The target was the cyclin-dependent kinases regulatory subunit, a small eukaryotic protein that associates with cell-cycle kinases. The site covered part of its β-sheet and the adjoining loops.

Target sequence: MGQIQYSEKYFDDTFEYRHVVLPPEVAKLLPKNRLLAETEWRAIGVQQSRGWVHYAIHRPEPHIMLFRRPLNYQQNQENQAQAHQTLLAK

Starting minibinder, 88 residues: MSEEDRRLLEEMLITLMVYVYRSPEKRRRLGLAELERIVADIIDFYNRYRSELSEEVKRRVRRILERARELARRRGETIESLDRFLFQ

A model of the two together, with the target as the first chain:
Amino acid sequence: MGQIQYSEKYFDDTFEYRHVVLPPEVAKLLPKNRLLAETEWRAIGVQQSRGWVHYAIHRPEPHIMLFRRPLNYQQNQENQAQAHQTLLAK
Amino acid sequence: MSEEDRRLLEEMLITLMVYVYRSPEKRRRLGLAELERIVADIIDFYNRYRSELSEEVKRRVRRILERARELARRRGETIESLDRFLFQ
Repeated sequence: MGQIQYSEKYFDDTFEYRHVVLPPEVAKLLPKNRLLAETEWRAIGVQQSRGWVHYAIHRPEPHIMLFRRPLNYQQNQENQAQAHQTLLAK
Repeated sequence: MSEEDRRLLEEMLITLMVYVYRSPEKRRRLGLAELERIVADIIDFYNRYRSELSEEVKRRVRRILERARELARRRGETIESLDRFLFQ
């Protein structure tokens, strides 16, 4: 019985990315050619912080799940709150 | 550049990212010939559509190719087309 393997994070100018490699016994639980909602991939055992979106299917190796979320997710929430706060202080 | 061309670029980049950014505990075996082919296809596409790619896309492609070079070098391998592209 294998463990779920989590890649390091990688980035472009818009998103941070991670892929997750499922062992065969977990991979059998994946629906074919369907992106999973957060509750669904947590239910099969994937454990990661909030904001990750199952955004694409890697068809040659469908047991590898592809995730991304906005770059600097937490900082962006903080910056939006500050910008909003500054506008209201006028 | 068509939507189909854009999707093709995305698919090539995803394939390379999965090969390059494997899990810390396992390294997927990646044949040099396979890596060279994927890299060559991406470079070909980049050069064909260079004037139509945004600067953001160009940086993304170069970043991913730099990571592929690092992988090859750590395995003691050199991909001449990749070195030429990155360091011209």

All structures and binding effects described here were computed, not measured.

In the starting model, the binder's first helix laid I14, M17, V18 and Y21 across a surface that included target Y10, H19, H58, I64 and L66. Its third helix presented R59, R60 and R63 to the acidic target loop bearing D12 and D13. Each round placed substitutions, numbered by binder position, into the running best, initially the starting design.

Round 1 combined I to P at position 14 with R to V at position 60. I14 had rested against target L66, and R60 had formed a salt bridge with target D12. The predicted outcome for engagement of the target was a loss, and the pair was dropped. No reliable pose emerged. Proline may have distorted the first helix, and valine could not have kept the charge pair.

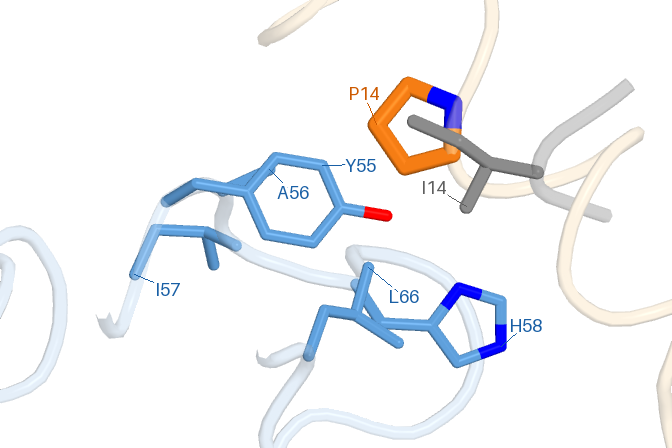
I to P at position 14 near target H58 and L66, with the old side chain in gray, the new in orange and target residues in blue. In every panel, a dashed line is a polar contact in that particular model; a bond that most other predictions lack is treated as absent in the text.

Round 2 changed P to T at position 24 and E to Q at position 25, in the loop after the first helix. P24 had no persistent partner, while E25 lay against target Q5. Predicted affinity stayed roughly level, and the starting design was retained. T24 remained free, Q25 grazed target Y6 and S7, and binder S23 lost its hydrogen bond to target Q5, suggesting that these loop contacts mattered little.

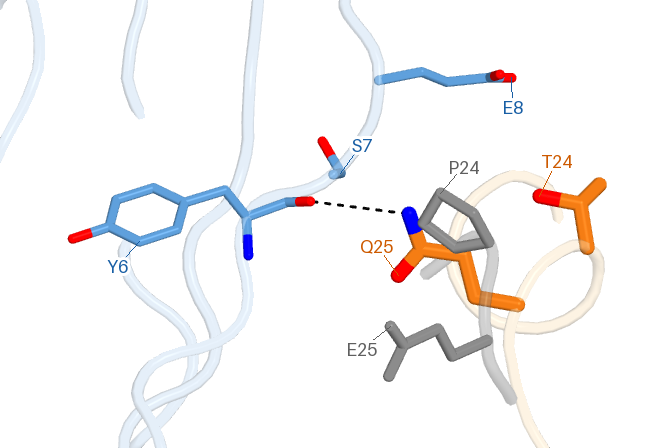
P to T at position 24 and E to Q at position 25 near target Y6, S7 and E8, with the old binder superposed on the new pose.

Round 3 introduced M to R at position 17 and P to Y at position 24. M17 had leaned on target Y10, whereas P24 made no lasting contact. Adding the pair was expected to make binding weaker, and it was discarded. The complex could not be modelled with confidence. A charge may have suited the aromatic surface less well than flexible, nonpolar methionine, although the tyrosine could also have contributed.

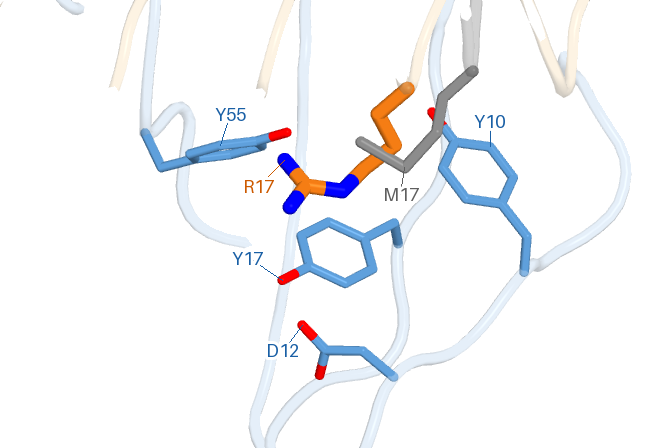
M to R at position 17, with target Y10, D12, Y17 and Y55.

Round 4 paired E to A at position 25 with R to Y at position 63, replacing a contact with target Q5 and a salt bridge to target D13. Engineered into the running best, these roughly preserved modelled binding and were not adopted. A25 found no partner, the bond from binder S23 to target Q5 disappeared, and Y63 settled against target F11. Aromatic packing may have offset the lost charge pair.

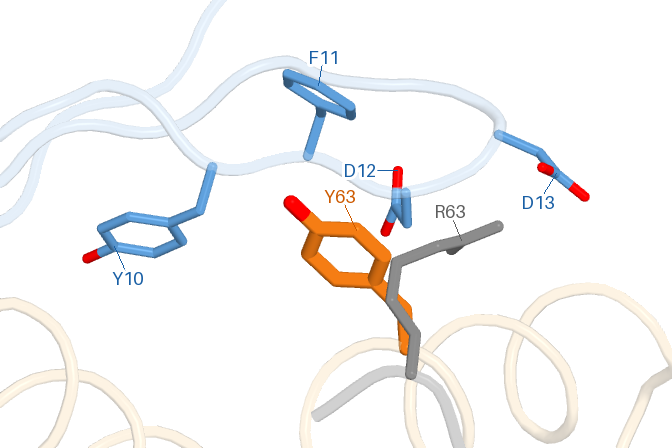
R to Y at position 63 beside target Y10, F11, D12 and D13.

Round 5 tested T to D at position 15 and E to Q at position 25. T15 had skimmed target H58, and E25 had met target Q5. The computed outcome was essentially no change, so the running best stood. D15 and Q25 only brushed those same residues, as might be expected of positions at the rim of the interface.

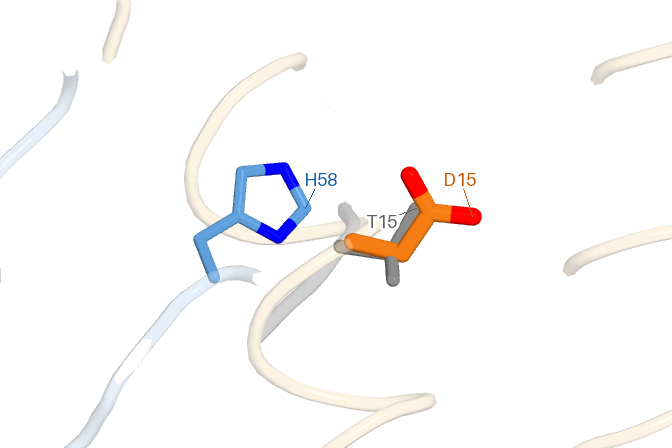
T to D at position 15 next to target H58.

Round 6 changed E to D at position 56 and R to Y at position 59. E56 had hydrogen-bonded to target T14 while lying against the like-charged target D13, the salt-bridge partner of R59. Affinity was predicted to decrease, and neither was kept. No dependable pose was obtained. Removing a positive charge beside the acidic loop was one plausible cause, and the shorter reach of aspartate another.

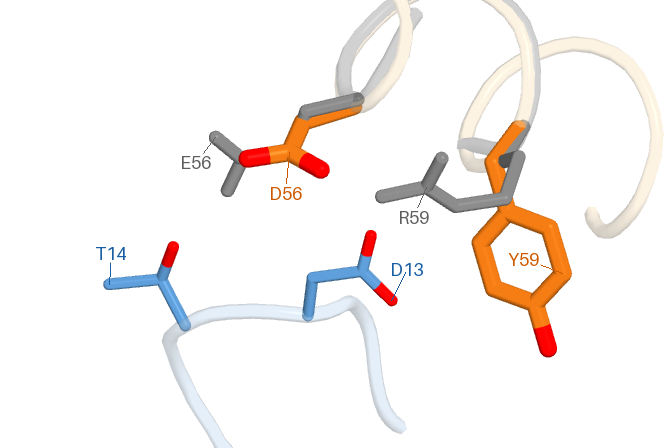
E to D at position 56 and R to Y at position 59 near target D13 and T14, with the variant superposed on the earlier pose.

Round 7 combined I to L at position 14 with R to Y at position 22. I14 had contacted target L66, and loop residue R22 had just reached target H19. The additions were expected to weaken binding and were set aside. The binder's placement was uncertain, leaving no contacts to explain the result.

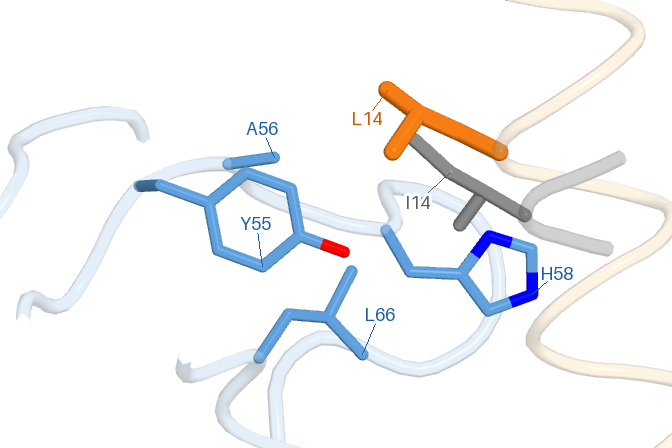
I to L at position 14 among target Y55, A56, H58 and L66.

Round 8 introduced R to K at position 60 and R to Q at position 67, both in the third helix. R60 had paired with target D12, while R67 had no stable partner. Together they tightened predicted binding greatly, and the variant became the running best. K60 kept the salt bridge and added a hydrogen bond to target Y17. Q67 lay against target Y10 and F11 and hydrogen-bonded to the F11 backbone.

The pose also shifted. Binder Y21 moved off target Y10 to pack against target S7 and H19, binder I64 reached target Y10, and binder E56 no longer pressed on target D13. The new hydrogen bonds probably anchored the third helix, although neither substitution was tested alone.

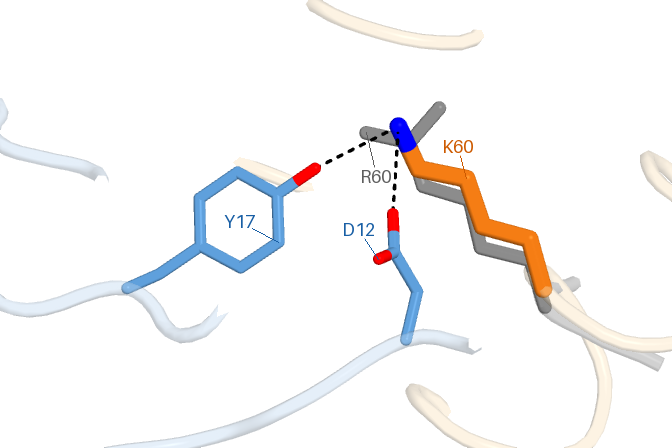
R to K at position 60, with target D12 and Y17.

Round 9 paired M to Q at position 17 with E to Y at position 56. M17 had rested on target Y10, and E56 now only grazed target T14. The predicted outcome was a large loss, and the pair was rejected. Q17 still met target Y10 and Y56 hydrogen-bonded to target T14, but binder Y21 and I64 gave up their recently gained packing. A polar amide may have been a poor replacement for methionine against the ring, or the tyrosine may have displaced the binder.

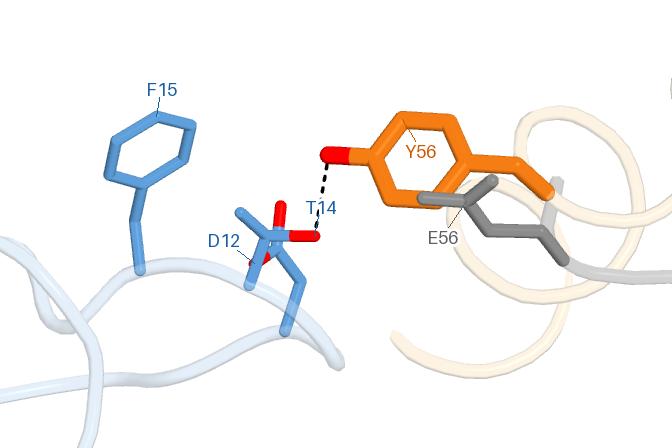
E to Y at position 56 near target D12, T14 and F15.

Round 10 tested I to F at position 14 and I to L at position 64. I14 had touched target H58 and L66, and I64 target Y10. Computed affinity fell sharply, and the running best was unchanged. Both replacements were hydrophobic, and without a trustworthy pose the cause remained unresolved.

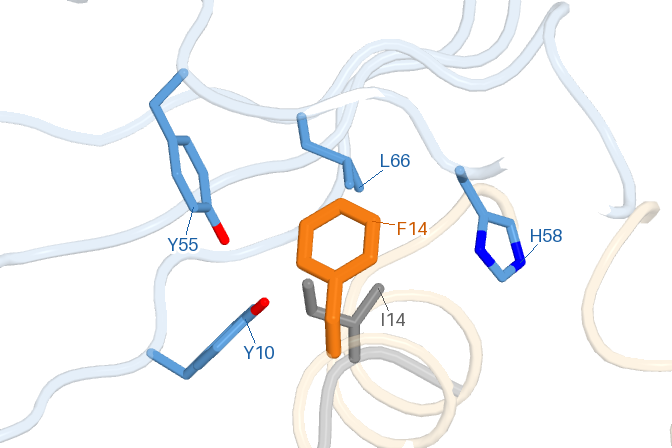
I to F at position 14 near target Y55, H58 and L66, with the variant superposed on the earlier pose.

Round 11 changed V to I at position 18 and L to R at position 30. V18 had contacted target I64, while L30, in the second helix, lay outside the interface. Adding them was predicted to make binding tighter, and both were carried forward. I18 spanned target H19, H58 and I64, while binder I14 lost its contact with H58. The extra methyl group plausibly filled this patch better, though an indirect effect of R30, which had no steady partner, was not excluded.

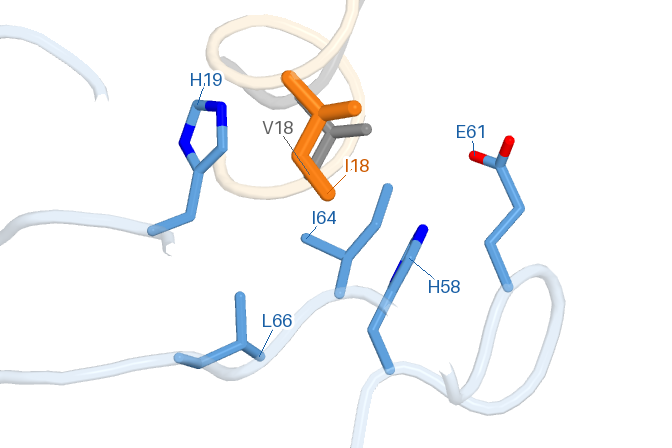
V to I at position 18 among target H19, H58 and I64.

Round 12 combined Y to H at position 21 with L to R at position 71. Y21 had lain against target S7, E8 and H19, and L71 had made no regular contact. Engineered into the running best, the pair tightened modelled binding and was retained. H21 kept those neighbours and added target Y10, which binder I64 released, and binder I14 regained target H58. R71 formed a salt bridge with target E8. The smaller ring, the added charge pair or both could have accounted for the gain.

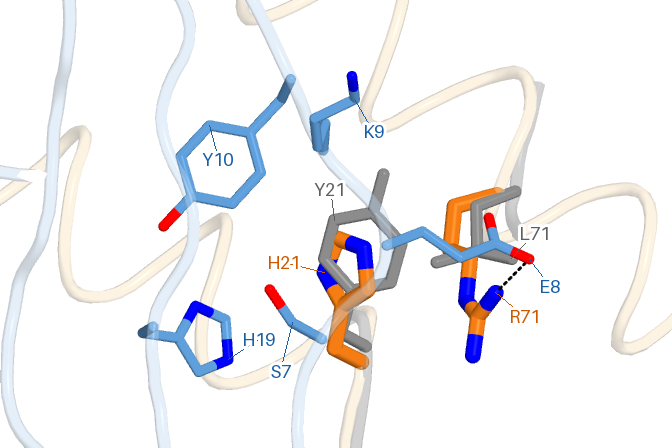
Y to H at position 21 and L to R at position 71, with target S7, E8, Y10 and H19.

Round 13 introduced R to K at position 59 and Q to L at position 67. R59 had paired with target D13, and Q67 had engaged target Y10 and F11. The computed outcome was a large loss, and neither was adopted. K59 made no lasting contact, and L67 touched only target Y10. Binder K60 and R63 also lost their links to target Y17 and D13, respectively. Leucine's inability to hydrogen-bond to the target backbone, with lysine's shorter reach, may have loosened the third helix.

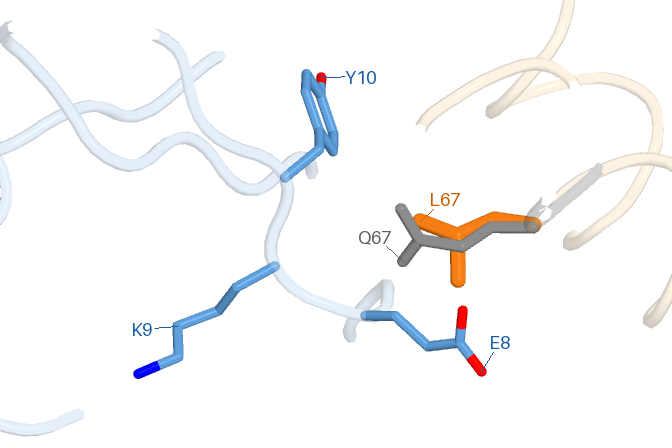
Q to L at position 67 near target E8, K9 and Y10, with the old binder superposed on the new pose.

Round 14 paired I to Q at position 18 with R to K at position 74. I18 had sat among target H19, H58 and I64, and R74 had formed a salt bridge with target E8. Affinity was predicted to drop steeply, and the variant was discarded. No pose could be assigned reliably. Burying a polar amide in place of isoleucine was a likely cost, possibly compounded by a weakened charge pair.

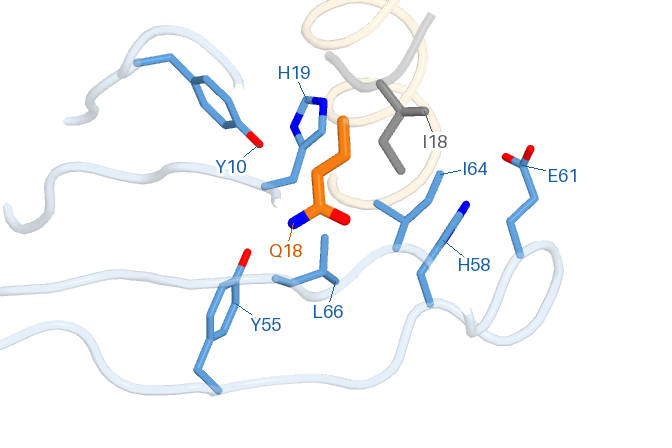
I to Q at position 18 near target H19, H58 and I64, with the variant superposed on the earlier pose.

Round 15 tested M to R at position 17 and I to V at position 18. M17 had contacted target Y10, and I18 target H19, H58 and I64. The pair was expected to make binding much weaker and was not kept. V18 held the same partners, and R17 reached target Y10, Y17 and the F11 backbone. However, binder H21 came away from target S7 and H19, and binder K60 stopped packing against target D12. Arginine may have gained contacts at its neighbours' expense, while valine probably filled less space.

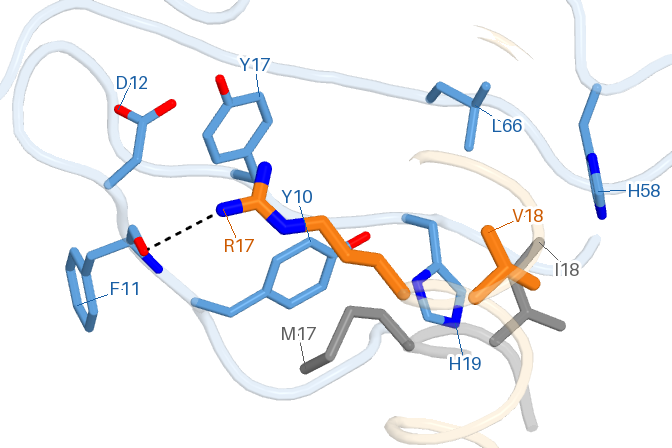
M to R at position 17 and I to V at position 18, with target Y10, F11, Y17, H19 and H58.

Round 16 changed I to Y at position 14 and R to K at position 74. I14 had rested on target H58 and L66, and R74 had paired with target E8. The substitutions approximately preserved predicted binding, leaving the running best in place. Y14 kept its predecessor's partners, added target A56 and hydrogen-bonded to the backbone of target I57. Binder E10 also gained a salt bridge to target R68, but K74 lost hold of target E8. Gains and losses may have cancelled, and the tolerance of K74 here pointed toward Q18 as the larger problem in round 14.

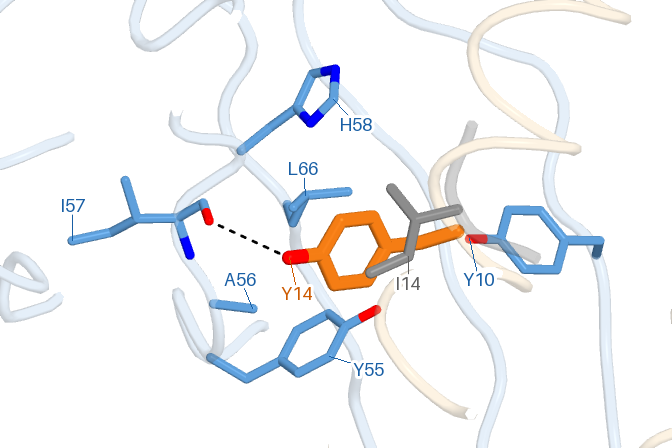
I to Y at position 14 beside target A56, I57, H58 and L66.

Round 17 combined M to R at position 17 with R to I at position 59, replacing residues that had engaged target Y10 and D13, respectively. The modelled outcome was a large loss, and both were dropped. R17 lay against target Y10 and Y17, while I59 had no partner. Binder H21 again left target S7 and H19, and binder K60 lost its hydrogen bond to target Y17. The resemblance to round 15 suggested disruption by arginine, here alongside a missing salt bridge.

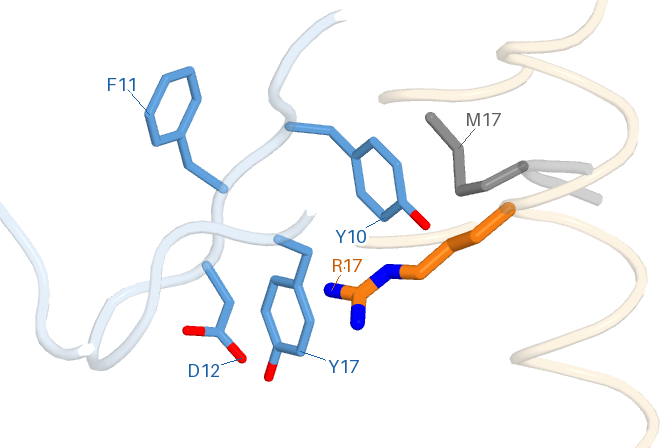
M to R at position 17 near target Y10, F11, D12 and Y17.

Round 18 introduced M to L at position 17 and Q to S at position 67. Both old residues had touched target Y10, and Q67 had also bonded to the backbone of target F11. Predicted affinity decreased markedly, and the running best stood. The model gave no secure pose. Serine was probably too short to replace glutamine, and branched leucine may have fitted less well than methionine.

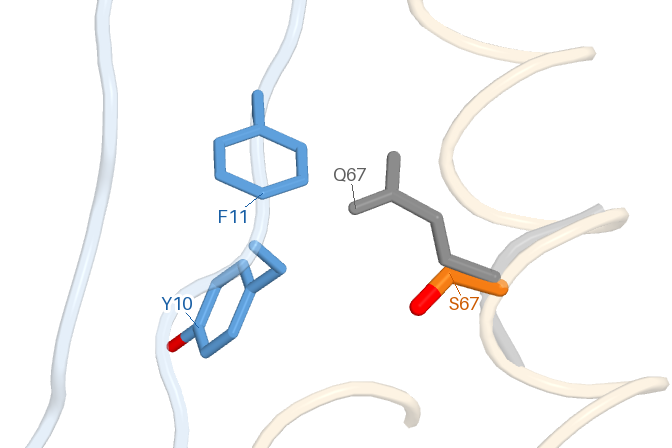
Q to S at position 67 near target Y10 and F11, with the variant superposed on the earlier pose.

Round 19 paired H to R at position 21 with Q to I at position 67. H21 had nestled among target S7, E8, Y10 and H19, and Q67 had held target Y10 and F11. Adding these was expected to make binding far weaker, and they were rejected. No convincing pose was found. Isoleucine could not have supplied glutamine's hydrogen bond, and arginine may have been too long for the space the ring had occupied.

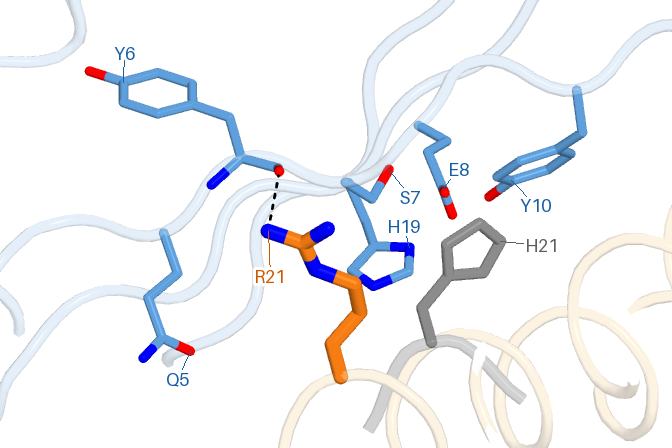
H to R at position 21, with target S7, E8, Y10 and H19.

The best design overall came from round 12 and was predicted to bind far better than the start, with a confidently modelled interface. It carried I18, H21, R30, K60, Q67 and R71 from rounds 8, 11 and 12.

Final sequence: MSEEDRRLLEEMLITLMIYVHRSPEKRRRRGLAELERIVADIIDFYNRYRSELSEEVKRKVRRILEQARERARRRGETIESLDRFLFQ

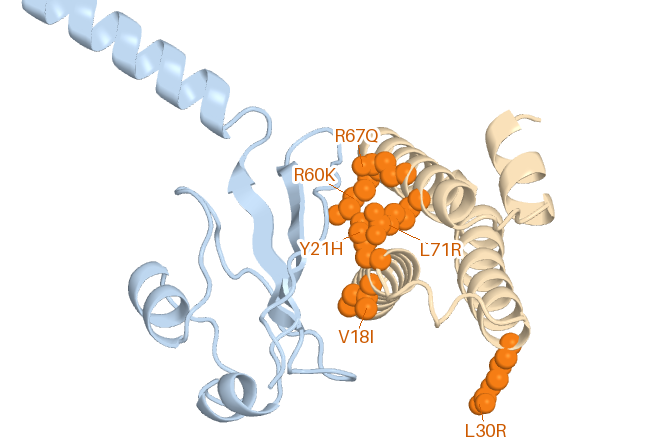
The final complex, with the target in pale blue, the binder in pale orange and side chains that differ from the start as orange spheres.

Because substitutions came in pairs, preferences at single positions remained inferences. On the binder's first helix, the predictions favored methionine at 17 against target Y10, isoleucine at 18 against target H19, H58 and I64, and a compact histidine ring at 21 beside target S7, E8, Y10 and H19. Position 14, over target H58 and L66, accommodated isoleucine or tyrosine, although variants carrying proline, leucine or phenylalanine fared worse. In the following loop, R22 paired with target E61, while positions 24 and 25 appeared to contribute little.

On the third helix, the predictions favored glutamine at 67 to bond with the backbone of target F11, and positive side chains facing the target's acids: lysine at 60 for D12 and nearby Y17, arginines at 59 and 63 for D13, and arginines at 71 and 74 for E8. Those at 63 and 74 seemed replaceable when other contacts were gained. The predictions disfavored polar or charged side chains at 17 and 18, and every variant that gave up binder M17, R59 or Q67, even when new contacts appeared elsewhere.